# Fitting a minibinder to a LuxR-family regulator

How do you cover a surface that is greasy in one place and charged in the next? This site, on a LuxR-family regulatory protein from Pseudomonas, sets alanines, valines and a phenylalanine beside arginines, lysines and a glutamate. A binder has to bury the first group without stranding the second away from water.

Here is the target, possibly one domain of the protein: METINAHGLVGHLGRGAAPRELECLLAVAAGMSSKEIARKLGVAPASVDKRLLSLTTKLGVIRRAQLVAEAFRRGLIVATGSPFPAGPNHQDETEHHGVLVA

And here is our starting minibinder, 79 residues long: SMSIEEQQREARRILRQLMKKRRKLVAELRRKVERGEPIAAIAAEVDEVSDLVTAYEDKLEALGASSEDLRAIDEEVSQ

Predicted complex (target, then binder):
């Protein structure tokens, strides 16, 4: 199962979001407006709005803050900021936190 | 009355403040979701600030701000 990494977040493909929708979702979760996303991705703002509307419909929410919250709740997006502690010089750490491996 | 240039400068300042506030609020929204805490209040704050960001983007464009001007603000805030 594949992922998209952007804005310090990881989005999971195959969980109901189309790739272009997930790309926009990651940007919204980082606090970007549709116009900011459009400028960064080189697409029309209307295309961004359409992708996000599709996701709000799929997730059963009305507004973007709820969209972001629901995306985190479902594990559609997760933070990549799992701490890699600067503390222990431990070499055999095999456990994983905050990142899903496809 | 304020000149177009003065109105743009003021609107850019406000937009930067709103974008910075929005980023902080979105981060807090994420933390509350992760902790299983109620989110209604923070979600409303995020939506309200996001609406204001859009309004000020529109205002700057109406005052003649270019895509380059807005992109510069995007980059400054994203640091």
């Amino acid at each position: 199962m594949e992922t998209i990494n952007a804005h310090g977040l990881v989005g999971h493909l195959g969980r109901g979001a189309a790739p272009r929708e997930l790309e926009c979702l990651l940007a919204v979760a980082a606090g970007m407006s549709s116009k900011e996303i459009a400028r960064k991705l080189g697409v029309a703002p209307a295309s961004v709005d359409k992708r996000l509307l599709s996701l709000t419909t799929k997730l059963g929410v009305i507004r973007r803050a709820q969209l972001v919250a629901e995306a985190f709740r479902r594990g559609l997006i997760v933070a990549t900021g799992s701490p890699f502690p600067a503390g222990p010089n431990h070499q055999d750490e095999t456990e994983h936190h905050g990142v899903l491996v496809a | 009355s304020m000149s177009i240039e003065e109105q743009q400068r003021e609107a850019r300042r406000i937009l930067r403040q709103l974008m910075k506030k929005r980023r902080k609020l979105v981060a807090e929204l994420r933390r509350k979701v992760e902790r299983g805490e109620p989110i209604a209040a923070i979600a409303a704050e995020v939506d309200e600030v996001s609406d204001l960001v859009t309004a000020y983007e529109d205002k700057l464009e109406a005052l003649g701000a270019s895509s380059e001007d807005l992109r510069a603000i995007d980059e400054e805030v994203s640091q």

Every structure and effect we discuss is computed by a model that predicts the complex and judges its interface; nothing is measured. Each round edits the running best, and only improvements carry forward.

## Round 1: R23V

We begin in helix 1 with R23V, which is predicted to be neutral. The binder's Arg23 only grazes target Ala30, and valine makes no lasting contact, so there seems little to lose.

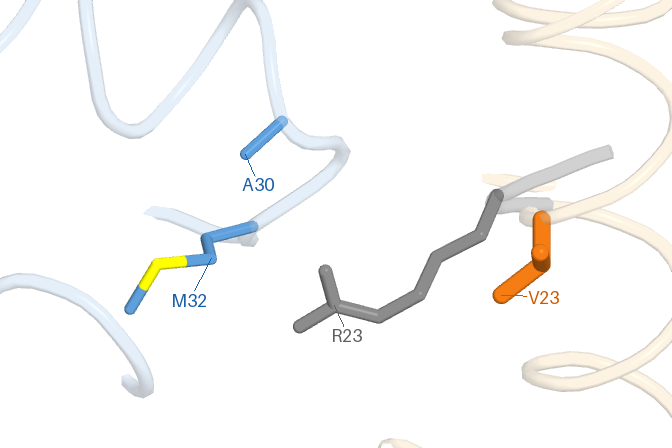
R23V beside target Ala30 and Met32, with the old side chain gray, the new one orange and target residues blue. In every panel, a dashed line is a polar contact in that particular model; the discussion ignores those that don't recur across predictions.

## Round 2: D74E

In helix 3, D74E leaves predicted binding about the same. Either acid forms a salt bridge with target Arg39 while sitting near the like charge of Glu36. The longer glutamate also rests against Glu36, with no evident benefit.

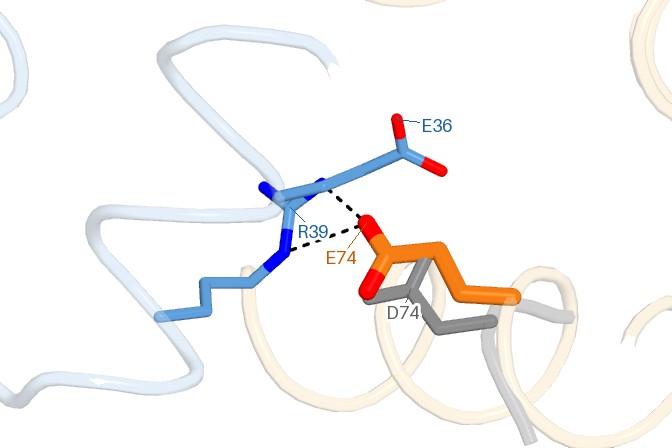
D74E with target Glu36 and Arg39.

## Round 3: R71T

R71T, on the same helix, is also neutral by the model. Arginine and threonine both merely brush target Arg39, so the interface hardly changes.

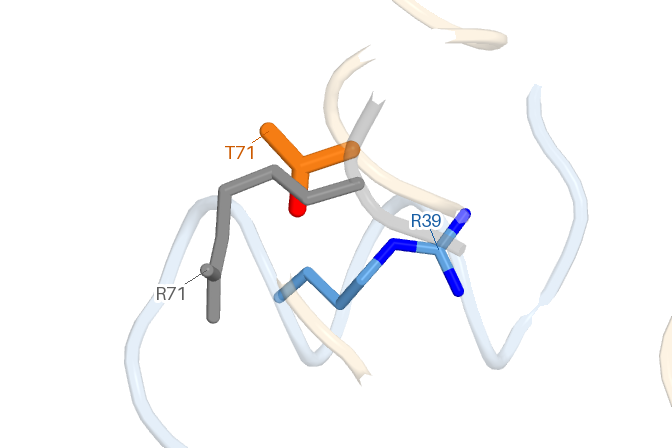
R71T beside target Arg39.

## Round 4: E57H

E57H, in helix 2, is predicted to be strongly deleterious. The binder's Glu57, though near target Glu36, hydrogen-bonds to Ser33, lies against Lys35 and pairs with Arg39. Histidine touches Glu36 and hydrogen-bonds to Arg39, but the salt bridge is gone.

The pose shifts, and despite new contacts at target Ala30 and Gly31, the binder loses packing on Ala65 and Arg63. The acid may help hold the whole binder in register.

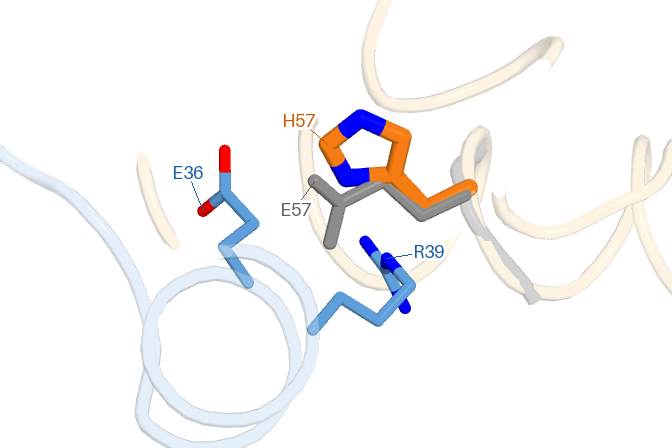
E57H with target Glu36 and Arg39, the old binder overlaid on the new pose.

## Round 5: R30L

Back in helix 1, R30L has no clear predicted effect. The binder's Arg30 lies against target Phe72 and Ala79. Leucine keeps only Phe72, and binder Leu29 slips off target Val68. Perhaps a hydrocarbon surface against Phe72 is enough here, and both side chains offer one.

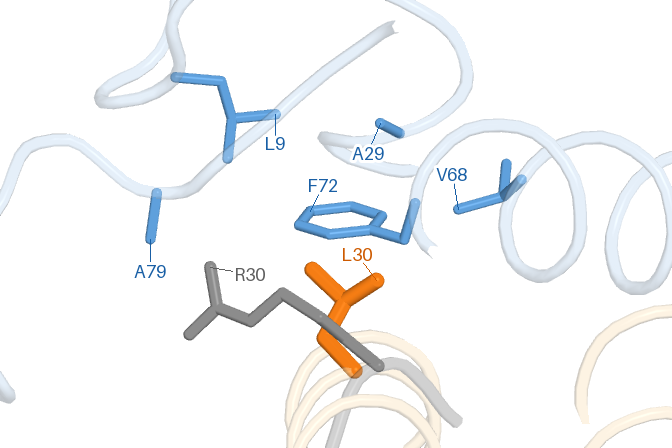
R30L among target Leu9, Ala29, Val68, Phe72 and Ala79.

## Round 6: D47E

D47E adds one methylene in helix 2 and is predicted to weaken binding greatly. The binder's Asp47 rests on target Arg63 and hydrogen-bonds to the backbone of Ala65. Glutamate touches both and even gains a salt bridge with Arg63, but loses the backbone bond, while binder Leu29 leaves target Val68. Hydrogen bonds demand precise geometry, and this one appears worth more than the new ion pair.

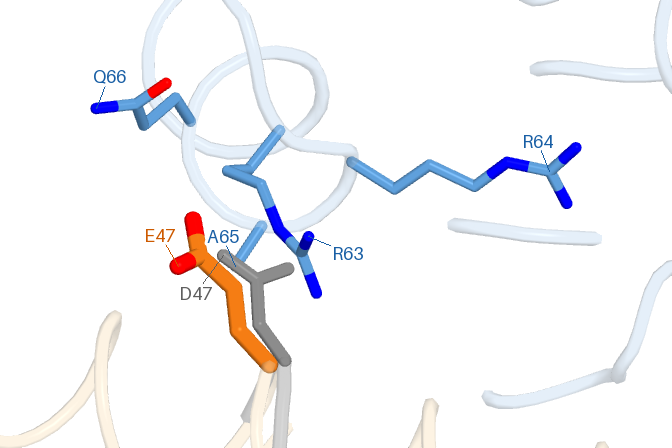
D47E with target Arg63, Arg64, Ala65 and Gln66.

## Round 7: E57Q

With E57Q, the design is less likely to bind, by the model. Glutamine keeps glutamate's shape without its charge. It hydrogen-bonds to target Glu36 but gives up Ser33, Lys35 and Arg39. Taken with histidine, this suggests that the basic patch wants an anion.

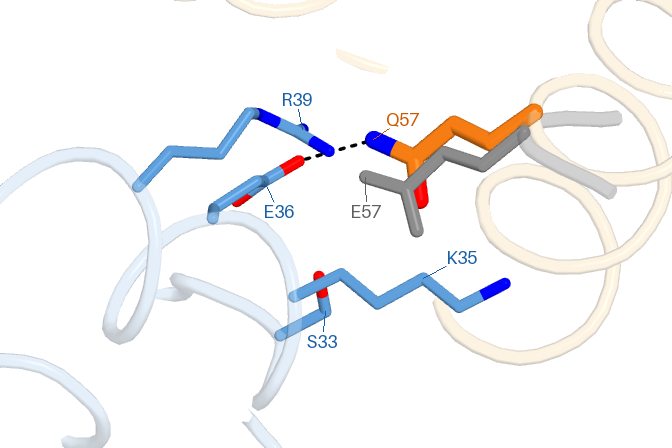
E57Q with target Ser33, Lys35, Glu36 and Arg39.

## Round 8: V46W

For V46W, in helix 2, the predicted effect is negative. Valine sits against target Ala65, and tryptophan reaches Val28 and Val68 as well. The extra contacts do not explain the loss, though the large ring may fit awkwardly.

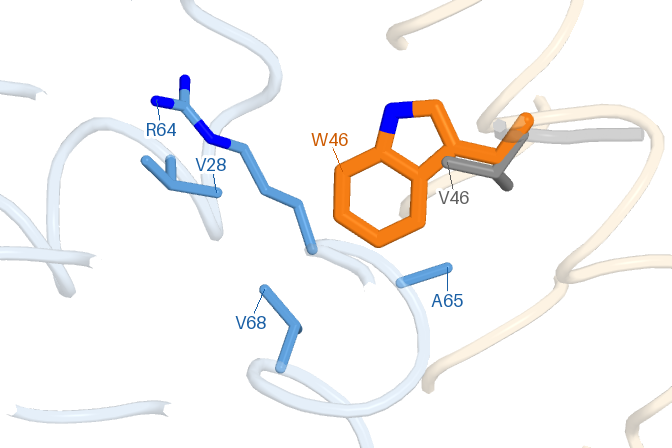
V46W among target Val28, Arg64, Ala65 and Val68.

## Round 9: S67D

S67D, in helix 3, is predicted to be beneficial and joins the running best. Serine and aspartate both only skim target Arg39, so direct contacts offer no explanation. Charges act at a distance, however, and attraction to that arginine is one possibility.

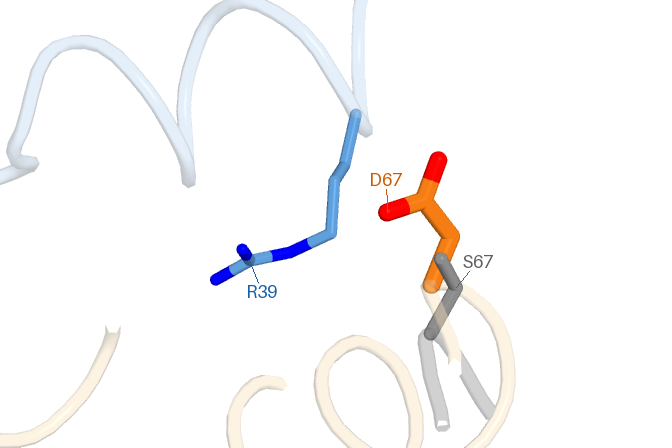
S67D beside target Arg39.

## Round 10: A43Y

With A43Y in helix 2, the design is predicted to bind far more weakly. Alanine scarcely meets target Ala65. Tyrosine presses against Arg64, Ala65 and Val68 and hydrogen-bonds to the backbone of Val28.

But the binder moves. Although contacts form elsewhere, its Leu29 loses target Ala65 and Val68, and its Met19 loses Glu36. A small residue here probably lets the neighbors settle.

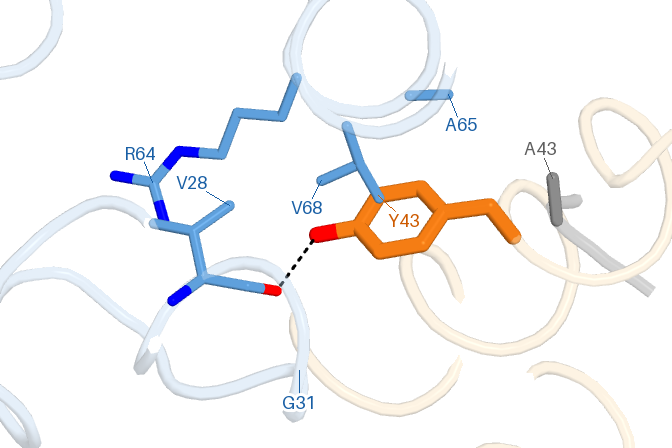
A43Y with target Val28, Arg64, Ala65 and Val68, the old binder overlaid on the new pose.

## Round 11: R71N

R71N is predicted to weaken binding. Where arginine hardly reaches target Arg39, asparagine touches it and makes a hydrogen bond, and binder Asp67 closes in too. These gains do not explain the result, and since threonine is tolerated in round 3, we cannot simply blame the lost charge.

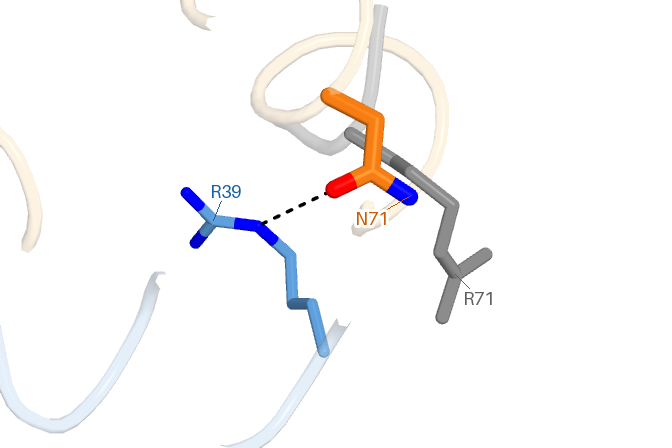
R71N beside target Arg39.

## Round 12: E57D

E57D shortens the helix 2 acid, and the predicted effect is positive, so it carries forward. Aspartate gives up the hydrogen bond to target Ser33 but forms salt bridges with both Lys35 and Arg39. Elsewhere, binder Ile39 gains contact with target Arg73, while binder Glu61 stops packing against Lys35. All the variants at position 57 fit one reading: negative charge matters, and the shorter chain places it better.

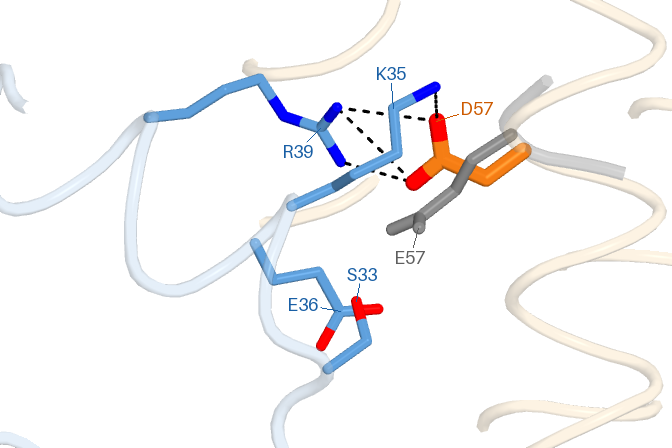
E57D with target Ser33, Lys35, Glu36 and Arg39.

## Round 13: D47R

D47R makes the design far less likely to bind, by the model. The resulting pose is too uncertain for us to read new contacts. Plausibly, arginine cannot replace aspartate's bond to the backbone of target Ala65, and it brings positive charge toward Arg63.

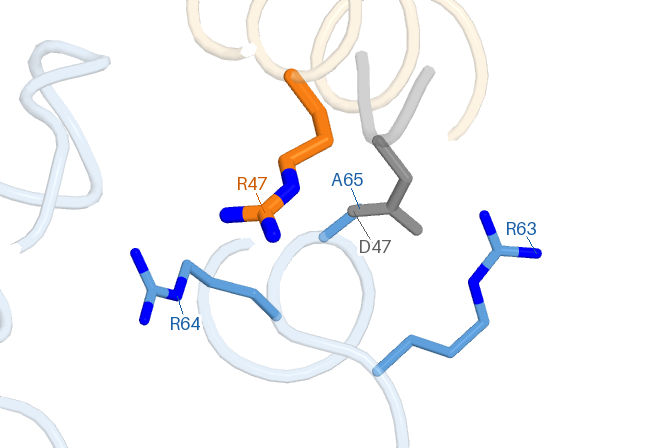
D47R with target Arg63, Arg64 and Ala65.

## Round 14: D74R

The same charge reversal in helix 3, D74R, is predicted to be deleterious. Arginine removes the like-charge pairing with target Glu36 and lies against that residue and Met32, but forfeits the salt bridge to Arg39. The pose shifts, and binder Asp67 picks up Arg39, apparently without making up the difference. Since glutamate is tolerated, position 74 seems to prefer an acid.

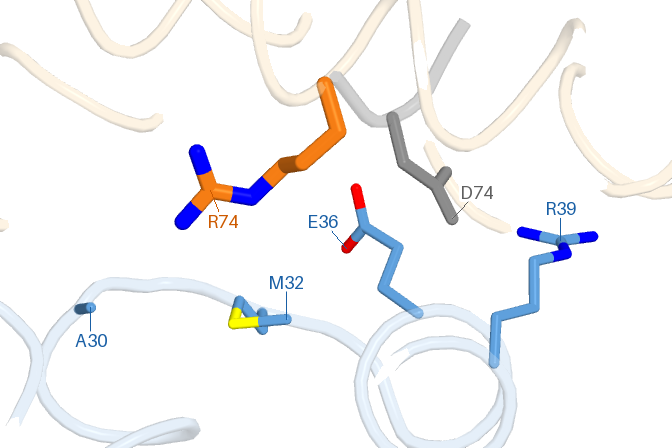
D74R with target Ala30, Met32, Glu36 and Arg39.

## Round 15: V46I

V46I adds a single carbon, and its predicted effect is strongly negative. Isoleucine loses valine's hold on target Ala65 and finds no stable replacement. Binder Ile39 also comes off target Arg73, and binder Arg71 off Arg39. Both larger residues tried here fare worse, which suggests a close fit around valine, though size alone cannot explain why isoleucine costs so much.

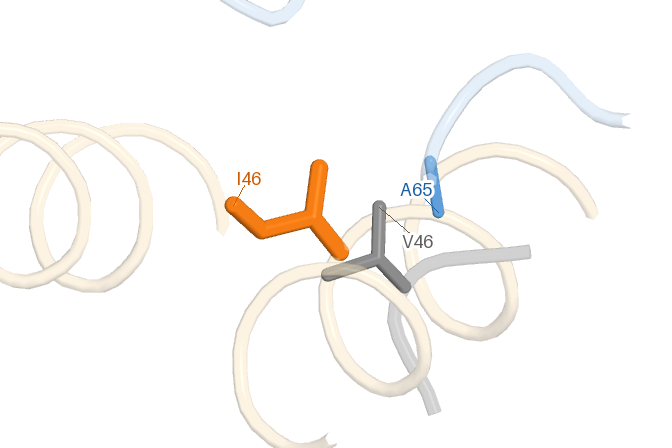
V46I beside target Ala65.

## Round 16: M19Y

In helix 1, M19Y is predicted to weaken binding sharply. Methionine leans on target Glu36, and tyrosine does too, adding a hydrogen bond. Yet the binder shifts and trades contacts: its Leu29 leaves target Ala65, its Val33 moves from Ala69 to Phe72, and its Ile39 from Arg73 to Ala69. That rearrangement probably outweighs the local gain.

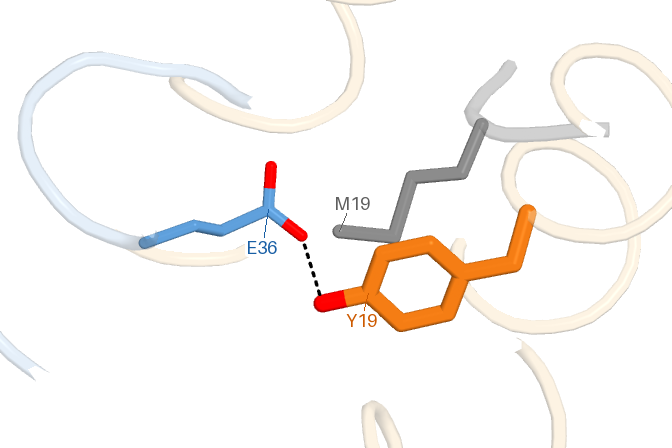
M19Y beside target Glu36.

## Round 17: R22L

With R22L, a turn further along helix 1, the design is predicted to bind more tightly and becomes the running best. Arginine hydrogen-bonds to the backbone of target Gly31 and pairs with Glu36. Leucine gives up both bonds, keeping only the packing against Gly31.

Now consider the binder's neighboring residues. Arg23 takes over the Glu36 salt bridge and touches Gly31, and Val26 reaches target Ala29, although Ile39 loses target Arg73. Leucine may let this helix sit more snugly over the glycine.

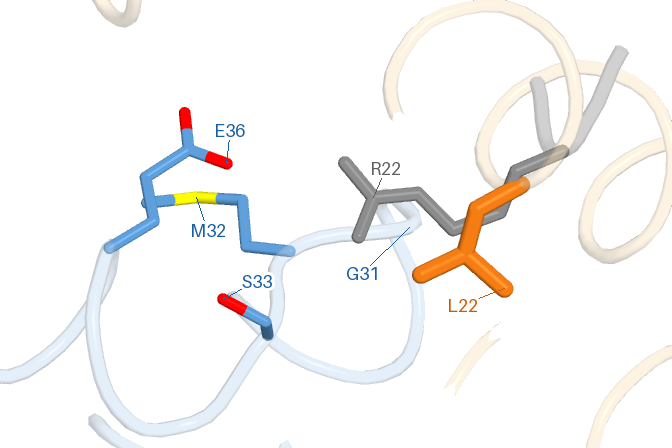
R22L with target Gly31, Met32, Ser33 and Glu36.

## Round 18: R23Q

R23Q is predicted to be neutral. Glutamine loses the salt bridge to target Glu36 and only grazes Ala30 and Gly31. So that bridge is probably not the main source of the previous round's gain.

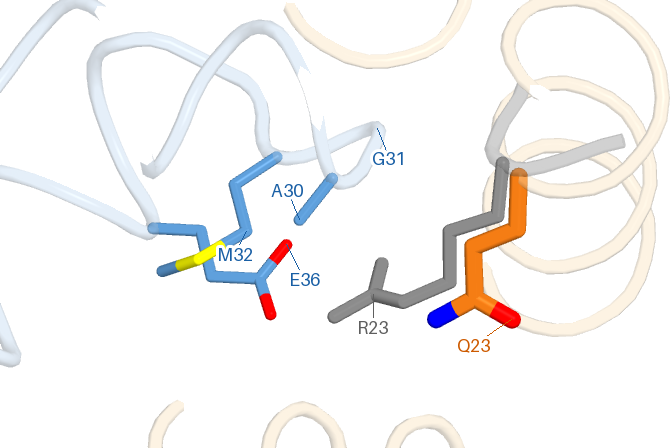
R23Q with target Ala30, Gly31, Met32 and Glu36.

## What this target wants

The overall best combines S67D, E57D and R22L, and is far more likely to bind than the start, by the model.

Its sequence is: SMSIEEQQREARRILRQLMKKLRKLVAELRRKVERGEPIAAIAAEVDEVSDLVTAYDDKLEALGASDEDLRAIDEEVSQ

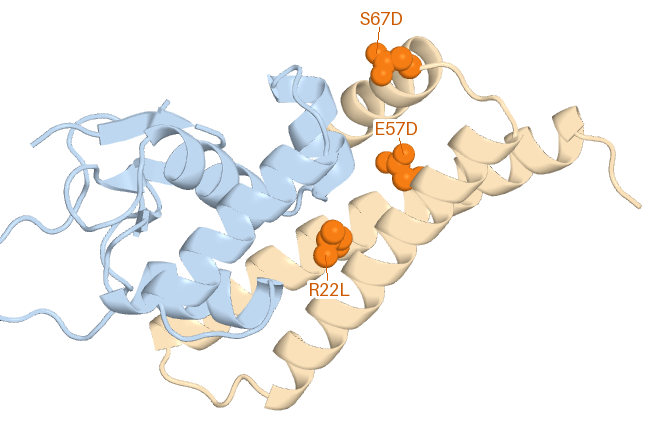
The final complex, with the target pale blue, the binder pale orange and side chains that differ from the start as orange spheres.

In this confidently modelled interface, helix 1 covers the nonpolar surface. Binder Leu22 and Val26 lie over target Gly31, while binder Leu29, Arg30 and Val33 meet the target's Ala65, Val68, Ala69 and Phe72. The predictions favor leucine over arginine at 22 and tolerate the changes tried at 23 and 30.

Near target Ala65, they favor compact side chains: alanine at binder position 43, valine at 46, and aspartate at 47 for the backbone hydrogen bond. Around target Lys35 and Arg39, they favor acids: aspartate at 57 and 67, and either acid at 74. Binder Asp51, Asp58 and Glu61 also form salt bridges, but remain untested.

Finally, the predictions argue against removing the negative charge at 57 or 74, against enlarging 19, 43, 46 or 47, and against asparagine at 71. They tend to favor side chains that preserve the surrounding fit over those that add contacts at its expense.